# Designing a nanobody against a Leucobacter YCII-related protein

The target was a YCII-related domain-containing protein from an unclassified Leucobacter.

Target sequence, possibly a single domain: MRYLLLWHTDENELRERSPEWHEEIAAFLTRFEDELASTSELEWTEVLAPEAQAVMVGPGPVARDRDPAIEGKPLGRVWAVRAETRDRVVELASELAGELDAWIEVRAALPGSQRP

Starting nanobody, numbered sequentially along the chain: QVQLVESGGGVVQTGDSLMLSCTVSGHISNIIRVGWFRQTPRKQREFVAAIFWRVGFAIYGNSVKGRFTVSRDNAKNMVYLRMNSLKPEDTAVYFCAVRLKGRGFGDDEDSYSYWGQGTQVTVSS

Modelled complex:
Amino acid sequence: MRYLLLWHTDENELRERSPEWHEEIAAFLTRFEDELASTSELEWTEVLAPEAQAVMVGPGPVARDRDPAIEGKPLGRVWAVRAETRDRVVELASELAGELDAWIEVRAALPGSQRP
Amino acid sequence: QVQLVESGGGVVQTGDSLMLSCTVSGHISNIIRVGWFRQTPRKQREFVAAIFWRVGFAIYGNSVKGRFTVSRDNAKNMVYLRMNSLKPEDTAVYFCAVRLKGRGFGDDEDSYSYWGQGTQVTVSS
């Protein structure tokens, strides 16, 4: 089964964290991703650009900047994982949530005819 | 530092139940997981079960899945291991241990920084 692990980030909070915190998290995430890759559980991962670079494109002729007061916290990082059980993916999300001190959203990827 | 004290060990019969307790104290803010391990004289230390401190999600070793339950009481900073349908093969010294942020992940005992003294569980035929 394929799942997305989603970290919606508070960019101001992250900016206020110490350089030491950022180094520790980078080391943890590298280890996390390397371990999942070694067990063939990591399909891909992305770090998204800052929210200031995001554009909201509406159904009409207008585009606008993303506003977190309207849209909520921006998606900052995604891990696409392959896990044999739901318990395994919740375990992985629990590791992330504890280390990052953050909620991690877990979404199952549905099979579809329009997916690669 | 984190201090851990196990209790509840003893001698029981095959098929009995027993509940172990682990009192966690000290600087608990960085705890990721509390794990239970067991040791017999002739075998390597075995992962038994763990619970994620913040979310309360529990995981189990294959040899105990379905028979053991780990839980926690946030108000008392305690973690419990309820052992049902005990077998002579469950005879061991049981330890609780804590893994802190930044120390690793998974069931690797080397990532656990603080350990209790251990409590003996003996299951008679």
């Amino acid at each position: 089964m394929r799942y997305l692990l989603l970290w919606h980030t508070d960019e101001n909070e992250l900016r206020e964290r110490s350089p030491e915190w950022h180094e520790e998290i980078a080391a943890f995430l590298t280890r996390f991703e390397d371990e999942l890759a070694s067990t063939s559980e990591l399909e891909w991962t992305e770090v998204l650009a800052p929210e200031a670079q995001a554009v909201m494109v509406g159904p009409g002729p207008v585009a606008r900047d993303r506003d977190p007061a309207i849209e909520g916290k921006p998606l900052g990082r995604v891990w696409a994982v392959r896990a044999e059980t739901r318990d395994r993916v919740v375990e992985l999300a629990s590791e992330l949530a504890g280390e990052l001190d953050a909620w991690i959203e877990v979404r199952a990827a549905l099979p579809g005819s329009q997916r690669p | 530092q984190v201090q851990l004290v196990e209790s509840g060990g003893g001698v029981v019969q095959t098929g009995d139940s027993l509940m172990l307790s682990c009192t966690v104290s000290g600087h608990i803010s960085n705890i990721i997981r509390v794990g239970w391990f067991r040791q017999t004289p002739r075998k390597q230390r075995e992962f038994v079960a763990a619970i994620f401190w913040r979310v309360g999600f529990a995981i189990y070793g294959n040899s105990v899945k379905g028979r053991f339950t780990v839980s926690r009481d946030n108000a008392k900073n305690m973690v419990y291991l309820r052992m049902n349908s005990l077998k002579p093969e469950d005879t061991a010294v049981y330890f609780c241990a804590v893994r802190l942020k930044g120390r690793g992940f998974g069931d690797d005992e080397d990532s656990y920084s603080y350990w209790g003294q251990g409590t003996q569980v003996t299951v008679s035929s």

All structures and binding effects described here came from computation, and none was measured.

## Contacts along the target's Glu91–Glu99 helix

Round 1 introduced I32K+R54M. In CDR1, Ile32 had rested against the target's Gly98 and Glu99, while Arg54 in CDR2 had formed a salt bridge with target Asp101. The modelled interface deteriorated sharply, and the starting design remained the template. No reliable binding pose emerged. Lysine may have been a poor substitute for a compact, branched side chain lying against the helix, but its effect could not be separated from the loss of the salt bridge.

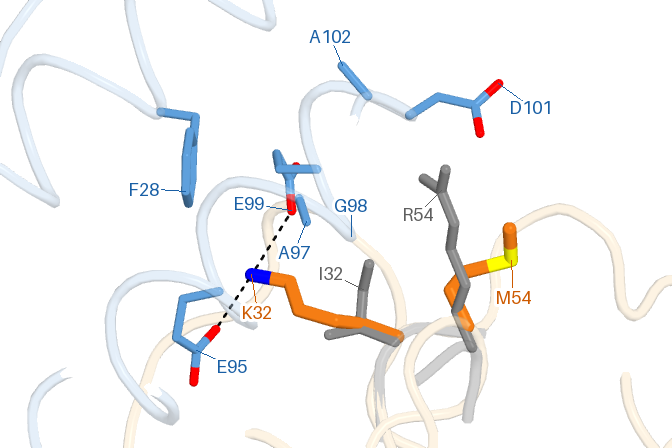
I32K+R54M near target Gly98, Glu99 and Asp101, with old side chains in gray, new ones in orange and target residues in blue. Only one of the repeated predictions is pictured each time, with dashes for its possible hydrogen bonds; the discussion ignores those that don't recur across predictions.

Round 2, F57K+F105Q, replaced two aromatic rings. Phe57 in CDR2 had packed against target Asp87, Val90 and Glu91, and Phe105 in CDR3 against target Phe32, Glu35 and Glu95. The result was a large predicted loss, and the template stood. The variant could not be placed with confidence, probably because flexible polar chains did a poor job of covering nonpolar groups such as the target's Val90 and Phe32.

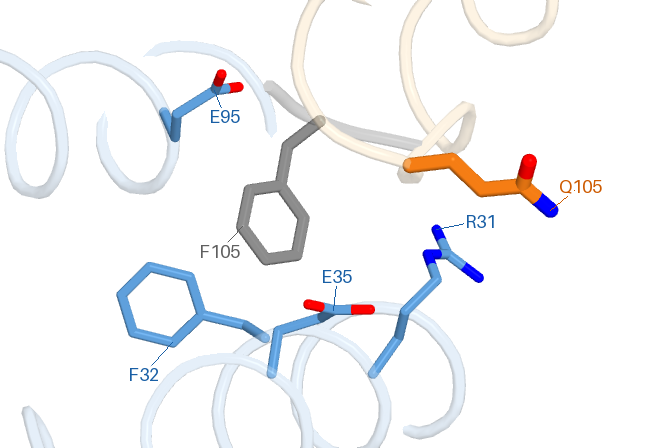
F105Q, laid onto the earlier design's pose, beside target Arg31, Phe32, Glu35 and Glu95.

In round 3 the mutations were R33K+G102F. Arg33 in CDR1 had been paired with target Glu95, and Gly102 in CDR3 had made a backbone hydrogen bond to target Glu99. The modelled interaction got stronger, and this variant became the template. Lys33 preserved the salt bridge, while Phe102 kept the backbone bond and laid its ring against target Glu24 and Ile25. The binder's Phe105 also gained contact with target Leu92. Burying more surface at no cost in polar contacts was a plausible explanation, although neither mutation was tested alone.

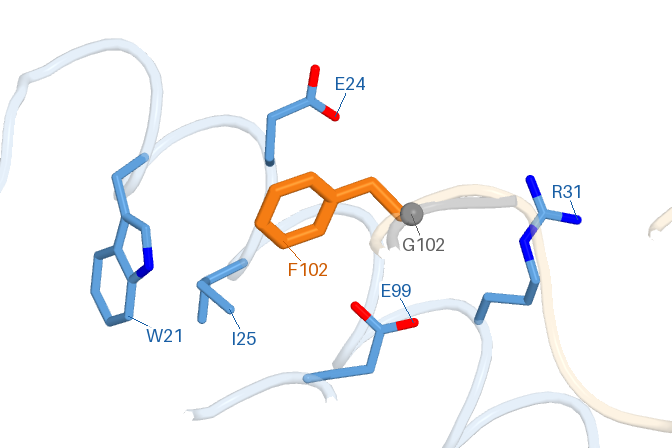
G102F among target Trp21, Glu24, Ile25, Arg31 and Glu99.

Round 4 applied K33Q+K101Y. Lys33 had bridged to target Glu95, whereas the binder's Lys101, in CDR3, had only grazed target Gly98, Glu99 and Asp101. The pair was predicted to be strongly deleterious and was dropped. No dependable pose was found. Both mutations removed positive charge facing an acidic surface, and glutamine, though able to hydrogen bond, could not have replaced the ion pair.

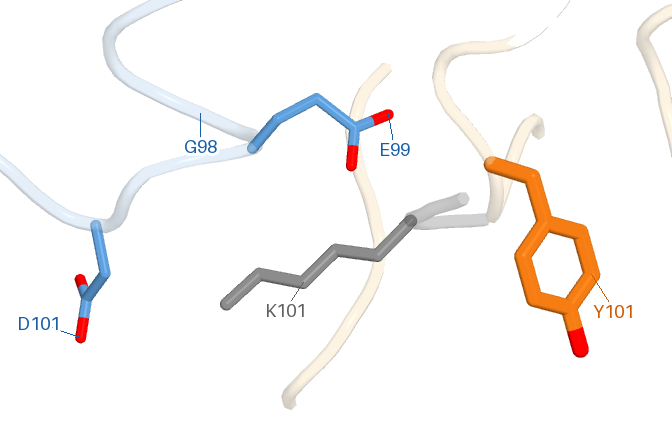
K101Y, laid onto the earlier design's pose, near target Gly98, Glu99 and Asp101.

F57G+R99V followed in round 5. Phe57 had covered target Asp87, Val90 and Glu91, and the binder's Arg99, in CDR3, had also formed a salt bridge with target Glu95. These mutations were expected to reduce affinity greatly, so the template was kept. The complex had no well-defined arrangement. Removing a whole ring and a charge partner together offered two likely causes, with no way to choose between them.

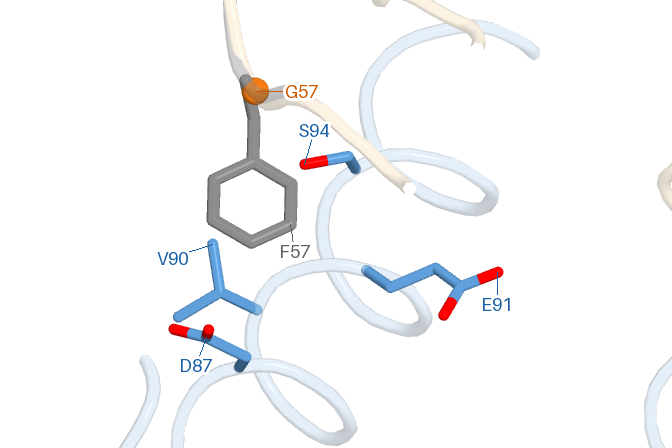
F57G, laid onto the earlier design's pose, opposite target Asp87, Val90, Glu91 and Ser94.

## CDR2 and CDR3 around the target's Glu95

Round 6 combined F52E+G106R. Phe52 in CDR2 had lain across target Glu91, Ser94 and Glu95, while Gly106 in CDR3 made only marginal contact with that same Glu95 in the template. A large predicted loss followed, and neither mutation was kept. Without a trustworthy pose, the new contacts were unknown. Glutamate at position 52 was the natural suspect, since it gave up the ring and would have put a negative charge between two target carboxylates.

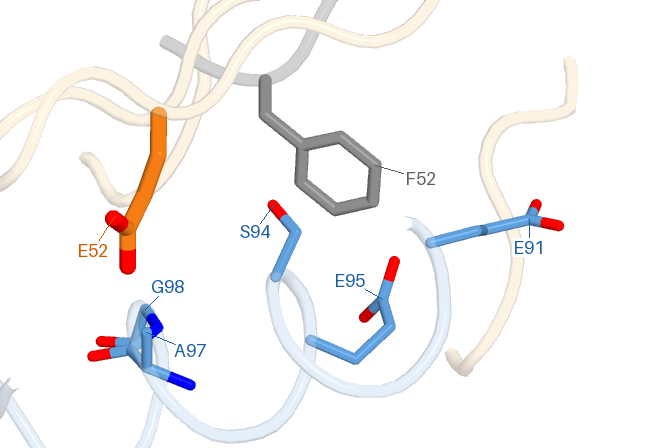
F52E beside target Glu91, Ser94 and Glu95.

Round 7 tested F52L+D107P, again changing the ring over target Glu91, Ser94 and Glu95. The CDR3 residue Asp107 had sat close to the like charge of target Glu91. The modelled interaction got much weaker, leaving the template in place. Here too the pose was uncertain. Any relief of charge repulsion was apparently outweighed, perhaps because leucine lacked the flat face of phenylalanine, or because proline constrained the loop.

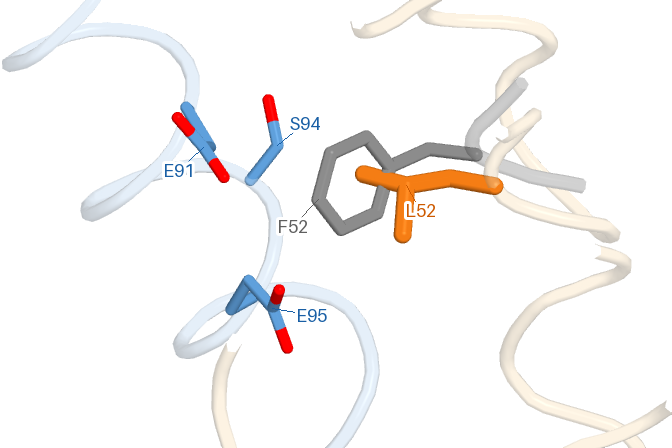
F52L against target Glu91, Ser94 and Glu95.

Round 8 changed CDR3 with R99F+F102S. The binder's Arg99 had paired with target Glu95, and Phe102 had contacted target Glu24 and Ile25 while its backbone bonded to target Glu99. The modelled interface deteriorated severely, and the variant was set aside. It had no convincing pose. Because the starting design had docked with only glycine at position 102, losing that ring seemed an insufficient explanation, which pointed toward the replacement of Arg99.

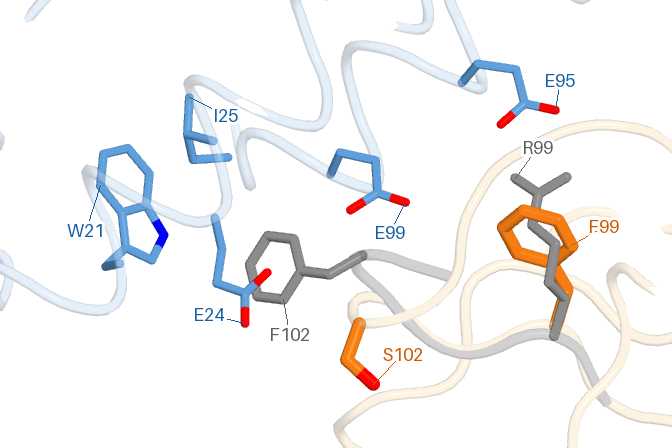
R99F+F102S, laid onto the earlier design's pose, with target Glu24, Ile25, Glu95 and Glu99.

## Packing against the target's Trp21–Leu36 helix and its neighbour

Round 9 brought I32N+F102G. The binder's Ile32 had packed on target Gly98 and Glu99, and Phe102 on target Glu24 and Ile25. This combination was predicted to be deleterious and was not carried forward. Asn32 hydrogen bonded to target Glu99, the Gly102 backbone bonded to target Arg31 and Glu99, and the binder's Val55 settled against target Ser94. The added hydrogen bonds apparently did not repay the lost packing, as often happens when the same groups could bond to water instead.

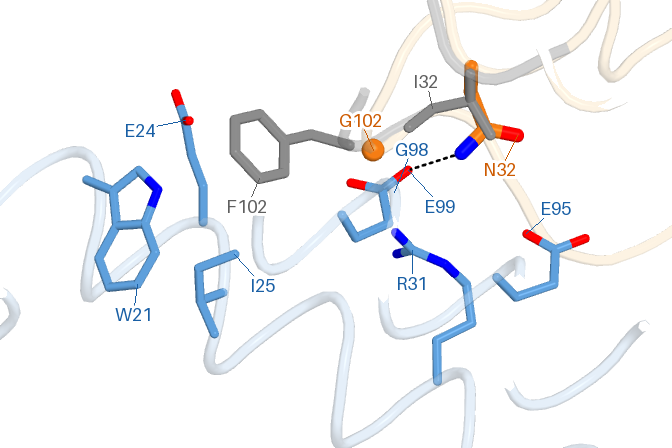
I32N+F102G with target Glu24, Ile25, Arg31, Gly98 and Glu99.

In round 10, F57W+F102M altered the ring on target Asp87, Val90 and Glu91 and the ring on target Glu24 and Ile25. The outcome was a predicted loss, so the template did not change. Trp57 still reached target Asp87 and Val90 but no longer packed on Glu91. Met102 kept the contacts phenylalanine had made, including the backbone bond. The bulkier indole may have fitted less well, or the flexible methionine may have paid more to be held still.

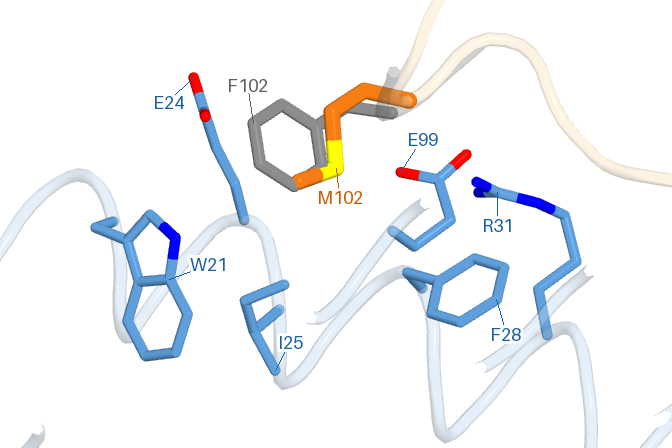
F102M near target Trp21, Glu24, Ile25 and Glu99.

Round 11 paired F52W+F105I. Phe52 had covered target Glu91, Ser94 and Glu95, and Phe105 had nestled among target Phe32, Glu35, Leu36, Leu92 and Glu95. The modelled interaction got weaker, and the template was retained. Trp52 touched the same residues as its predecessor. Ile105 lost target Leu36 and Leu92 but picked up Phe28, and the Phe102 backbone gained a hydrogen bond to target Arg31. These contacts did not clearly explain the outcome.

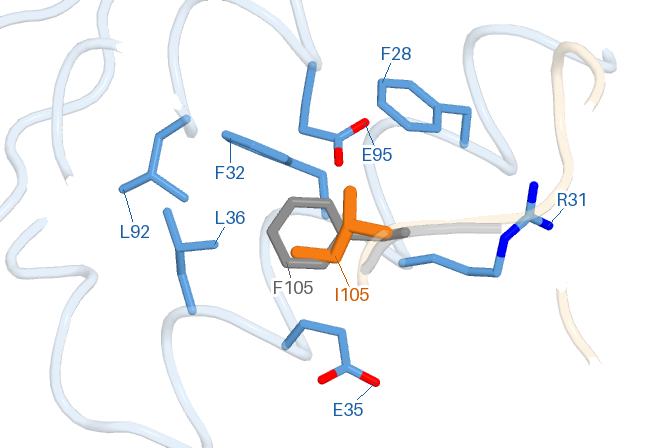
F105I among target Phe28, Phe32, Glu35, Leu36, Leu92 and Glu95.

Round 12 tried V55N+F105I. Val55 in CDR2 had only brushed target Ser94 in the template, and Phe105 had occupied the site lined by target Phe32, Leu36 and Leu92. The modelled interface improved, and both mutations entered the template. Asn55 hydrogen bonded to target Ser94, a good match of amide and hydroxyl, while Ile105 again packed on target Phe28, Phe32, Glu35 and Glu95. With F105I common to this round and the previous one, the difference lay in gaining Asn55, keeping Phe52, or both. Isoleucine was evidently acceptable, though its own contribution remained unknown.

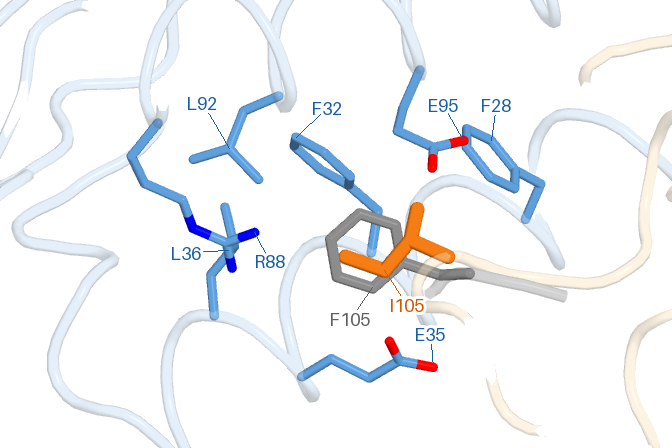
F105I with target Phe28, Phe32, Glu35, Leu36, Leu92 and Glu95.

## Around the target's Ser94 and Glu35

Round 13 made the mutations F52S+G106A. Phe52 had spanned target Glu91, Ser94 and Glu95, and Gly106 had scarcely reached Glu95. They were expected to reduce affinity substantially and were discarded. No credible pose was obtained. Serine would have left most of the ring's space empty, and every replacement of Phe52 had now accompanied a predicted loss, although always alongside another mutation.

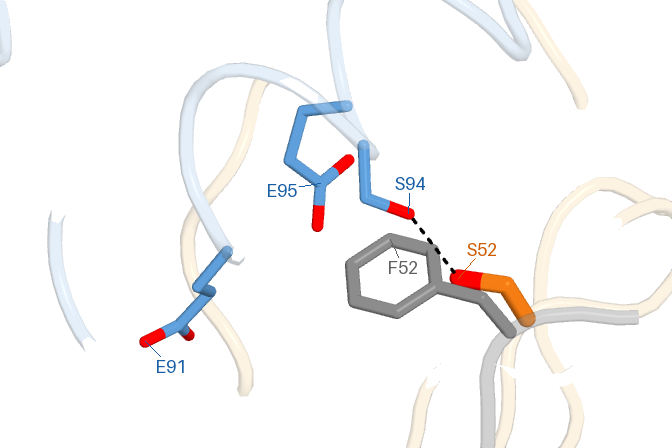
F52S facing target Glu91, Ser94 and Glu95.

Round 14 stayed within CDR2 with N55L+I59K. Asn55 had hydrogen bonded to target Ser94, and Ile59 had leaned on target Glu91. The predicted loss was large, and the template stayed as it was. Leu55 packed against target Ser94 but could not bond to it. Lys59 kept the packing and added a salt bridge to target Glu91, yet also approached the positive charge of target Arg88. That repulsion and the missing hydrogen bond may together have outweighed the new ion pair.

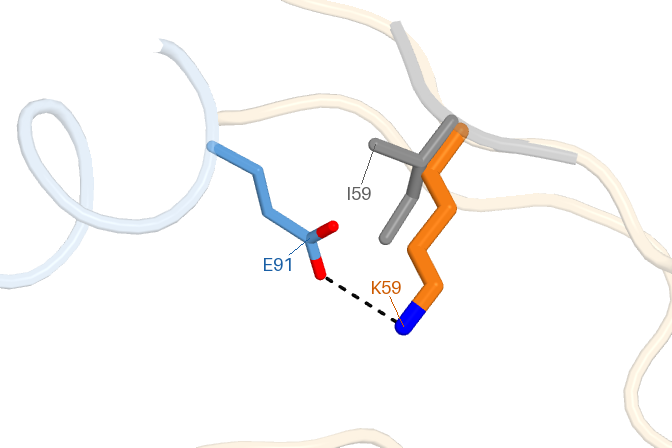
I59K next to target Glu91.

Round 15 introduced R54F+G106R. Arg54 had formed the salt bridge with target Asp101, while Gly106 had little contact beyond a slight approach to target Glu95. The pair was predicted to be beneficial and became the template. Phe54 lay on target Ser94, Ala97 and Gly98, small residues that leave room for a ring against the helix. Arg106 packed along target Glu35 and formed a salt bridge with it. Either could have driven the gain. The result also suggested that the trouble in round 6 had come from F52E, and that the Arg54 salt bridge lost in round 1 was replaceable.

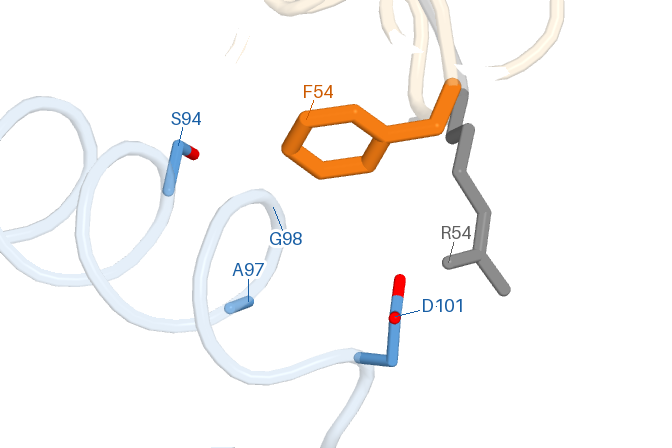
R54F over target Ser94, Ala97, Gly98 and Asp101.

Round 16 examined F57R+G104Q. Phe57 had packed on target Asp87, Val90 and Glu91, and Gly104 in CDR3 had lightly touched target Phe28, Arg31, Glu95 and Glu99. The modelled interface deteriorated markedly, and the template was kept. The binding mode could not be established. As with lysine earlier, a positive charge at position 57 seemed no substitute for the ring despite the acids nearby, and glutamine may also have crowded the space around Gly104.

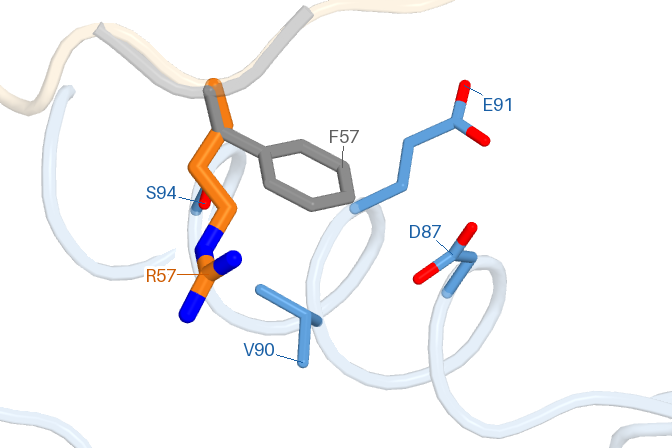
F57R, laid onto the earlier design's pose, beside target Asp87, Val90, Glu91 and Ser94.

## What this target wants from a binder

The best design was the round 15 template, carrying R33K+R54F+V55N+G102F+F105I+G106R. Its interface was modelled with confidence and represented a large predicted gain over the start.

Final sequence: QVQLVESGGGVVQTGDSLMLSCTVSGHISNIIKVGWFRQTPRKQREFVAAIFWFNGFAIYGNSVKGRFTVSRDNAKNMVYLRMNSLKPEDTAVYFCAVRLKFRGIRDDEDSYSYWGQGTQVTVSS

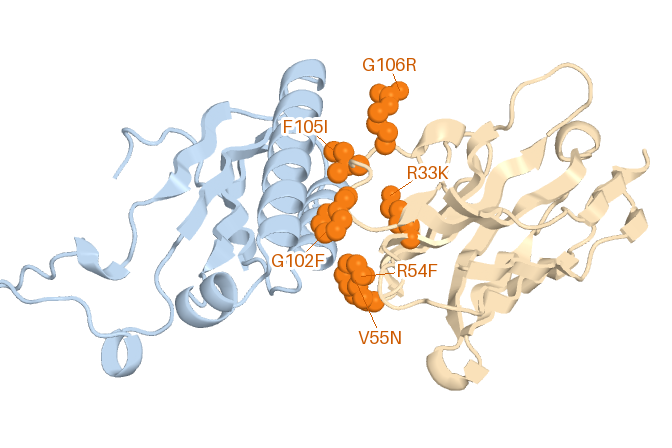
The final complex, with the target in pale blue, the binder in pale orange and side chains that differ from the start as orange spheres.

Because mutations always came in pairs, preferences at single positions were inferences. The predictions favored positive charges aimed at particular target acids: the binder's Lys33 and Arg99 at Glu95, its Arg106 at Glu35, and its Lys101 at Asp101. They also favored nonpolar cover along the target's Asp87–Glu99 helix, supplied by phenylalanine at binder positions 52, 54 and 57 and isoleucine at 32 and 59, with Asn55 bonding to target Ser94. On the other helix, they favored the binder's Phe102 against target Glu24 and Ile25, and a hydrophobic residue at binder position 105 against target Phe28 and Phe32.

The predictions argued against neutralizing the binder's partners for target Glu95, and against shrinking or enlarging Phe52 and Phe57. They also disfavored trading packing residues for charged or polar ones simply because the target was acidic. The binder's Asp107 remained near the like charge of target Glu91, but its only replacement was a proline paired with F52L, so the value of removing that charge was left open.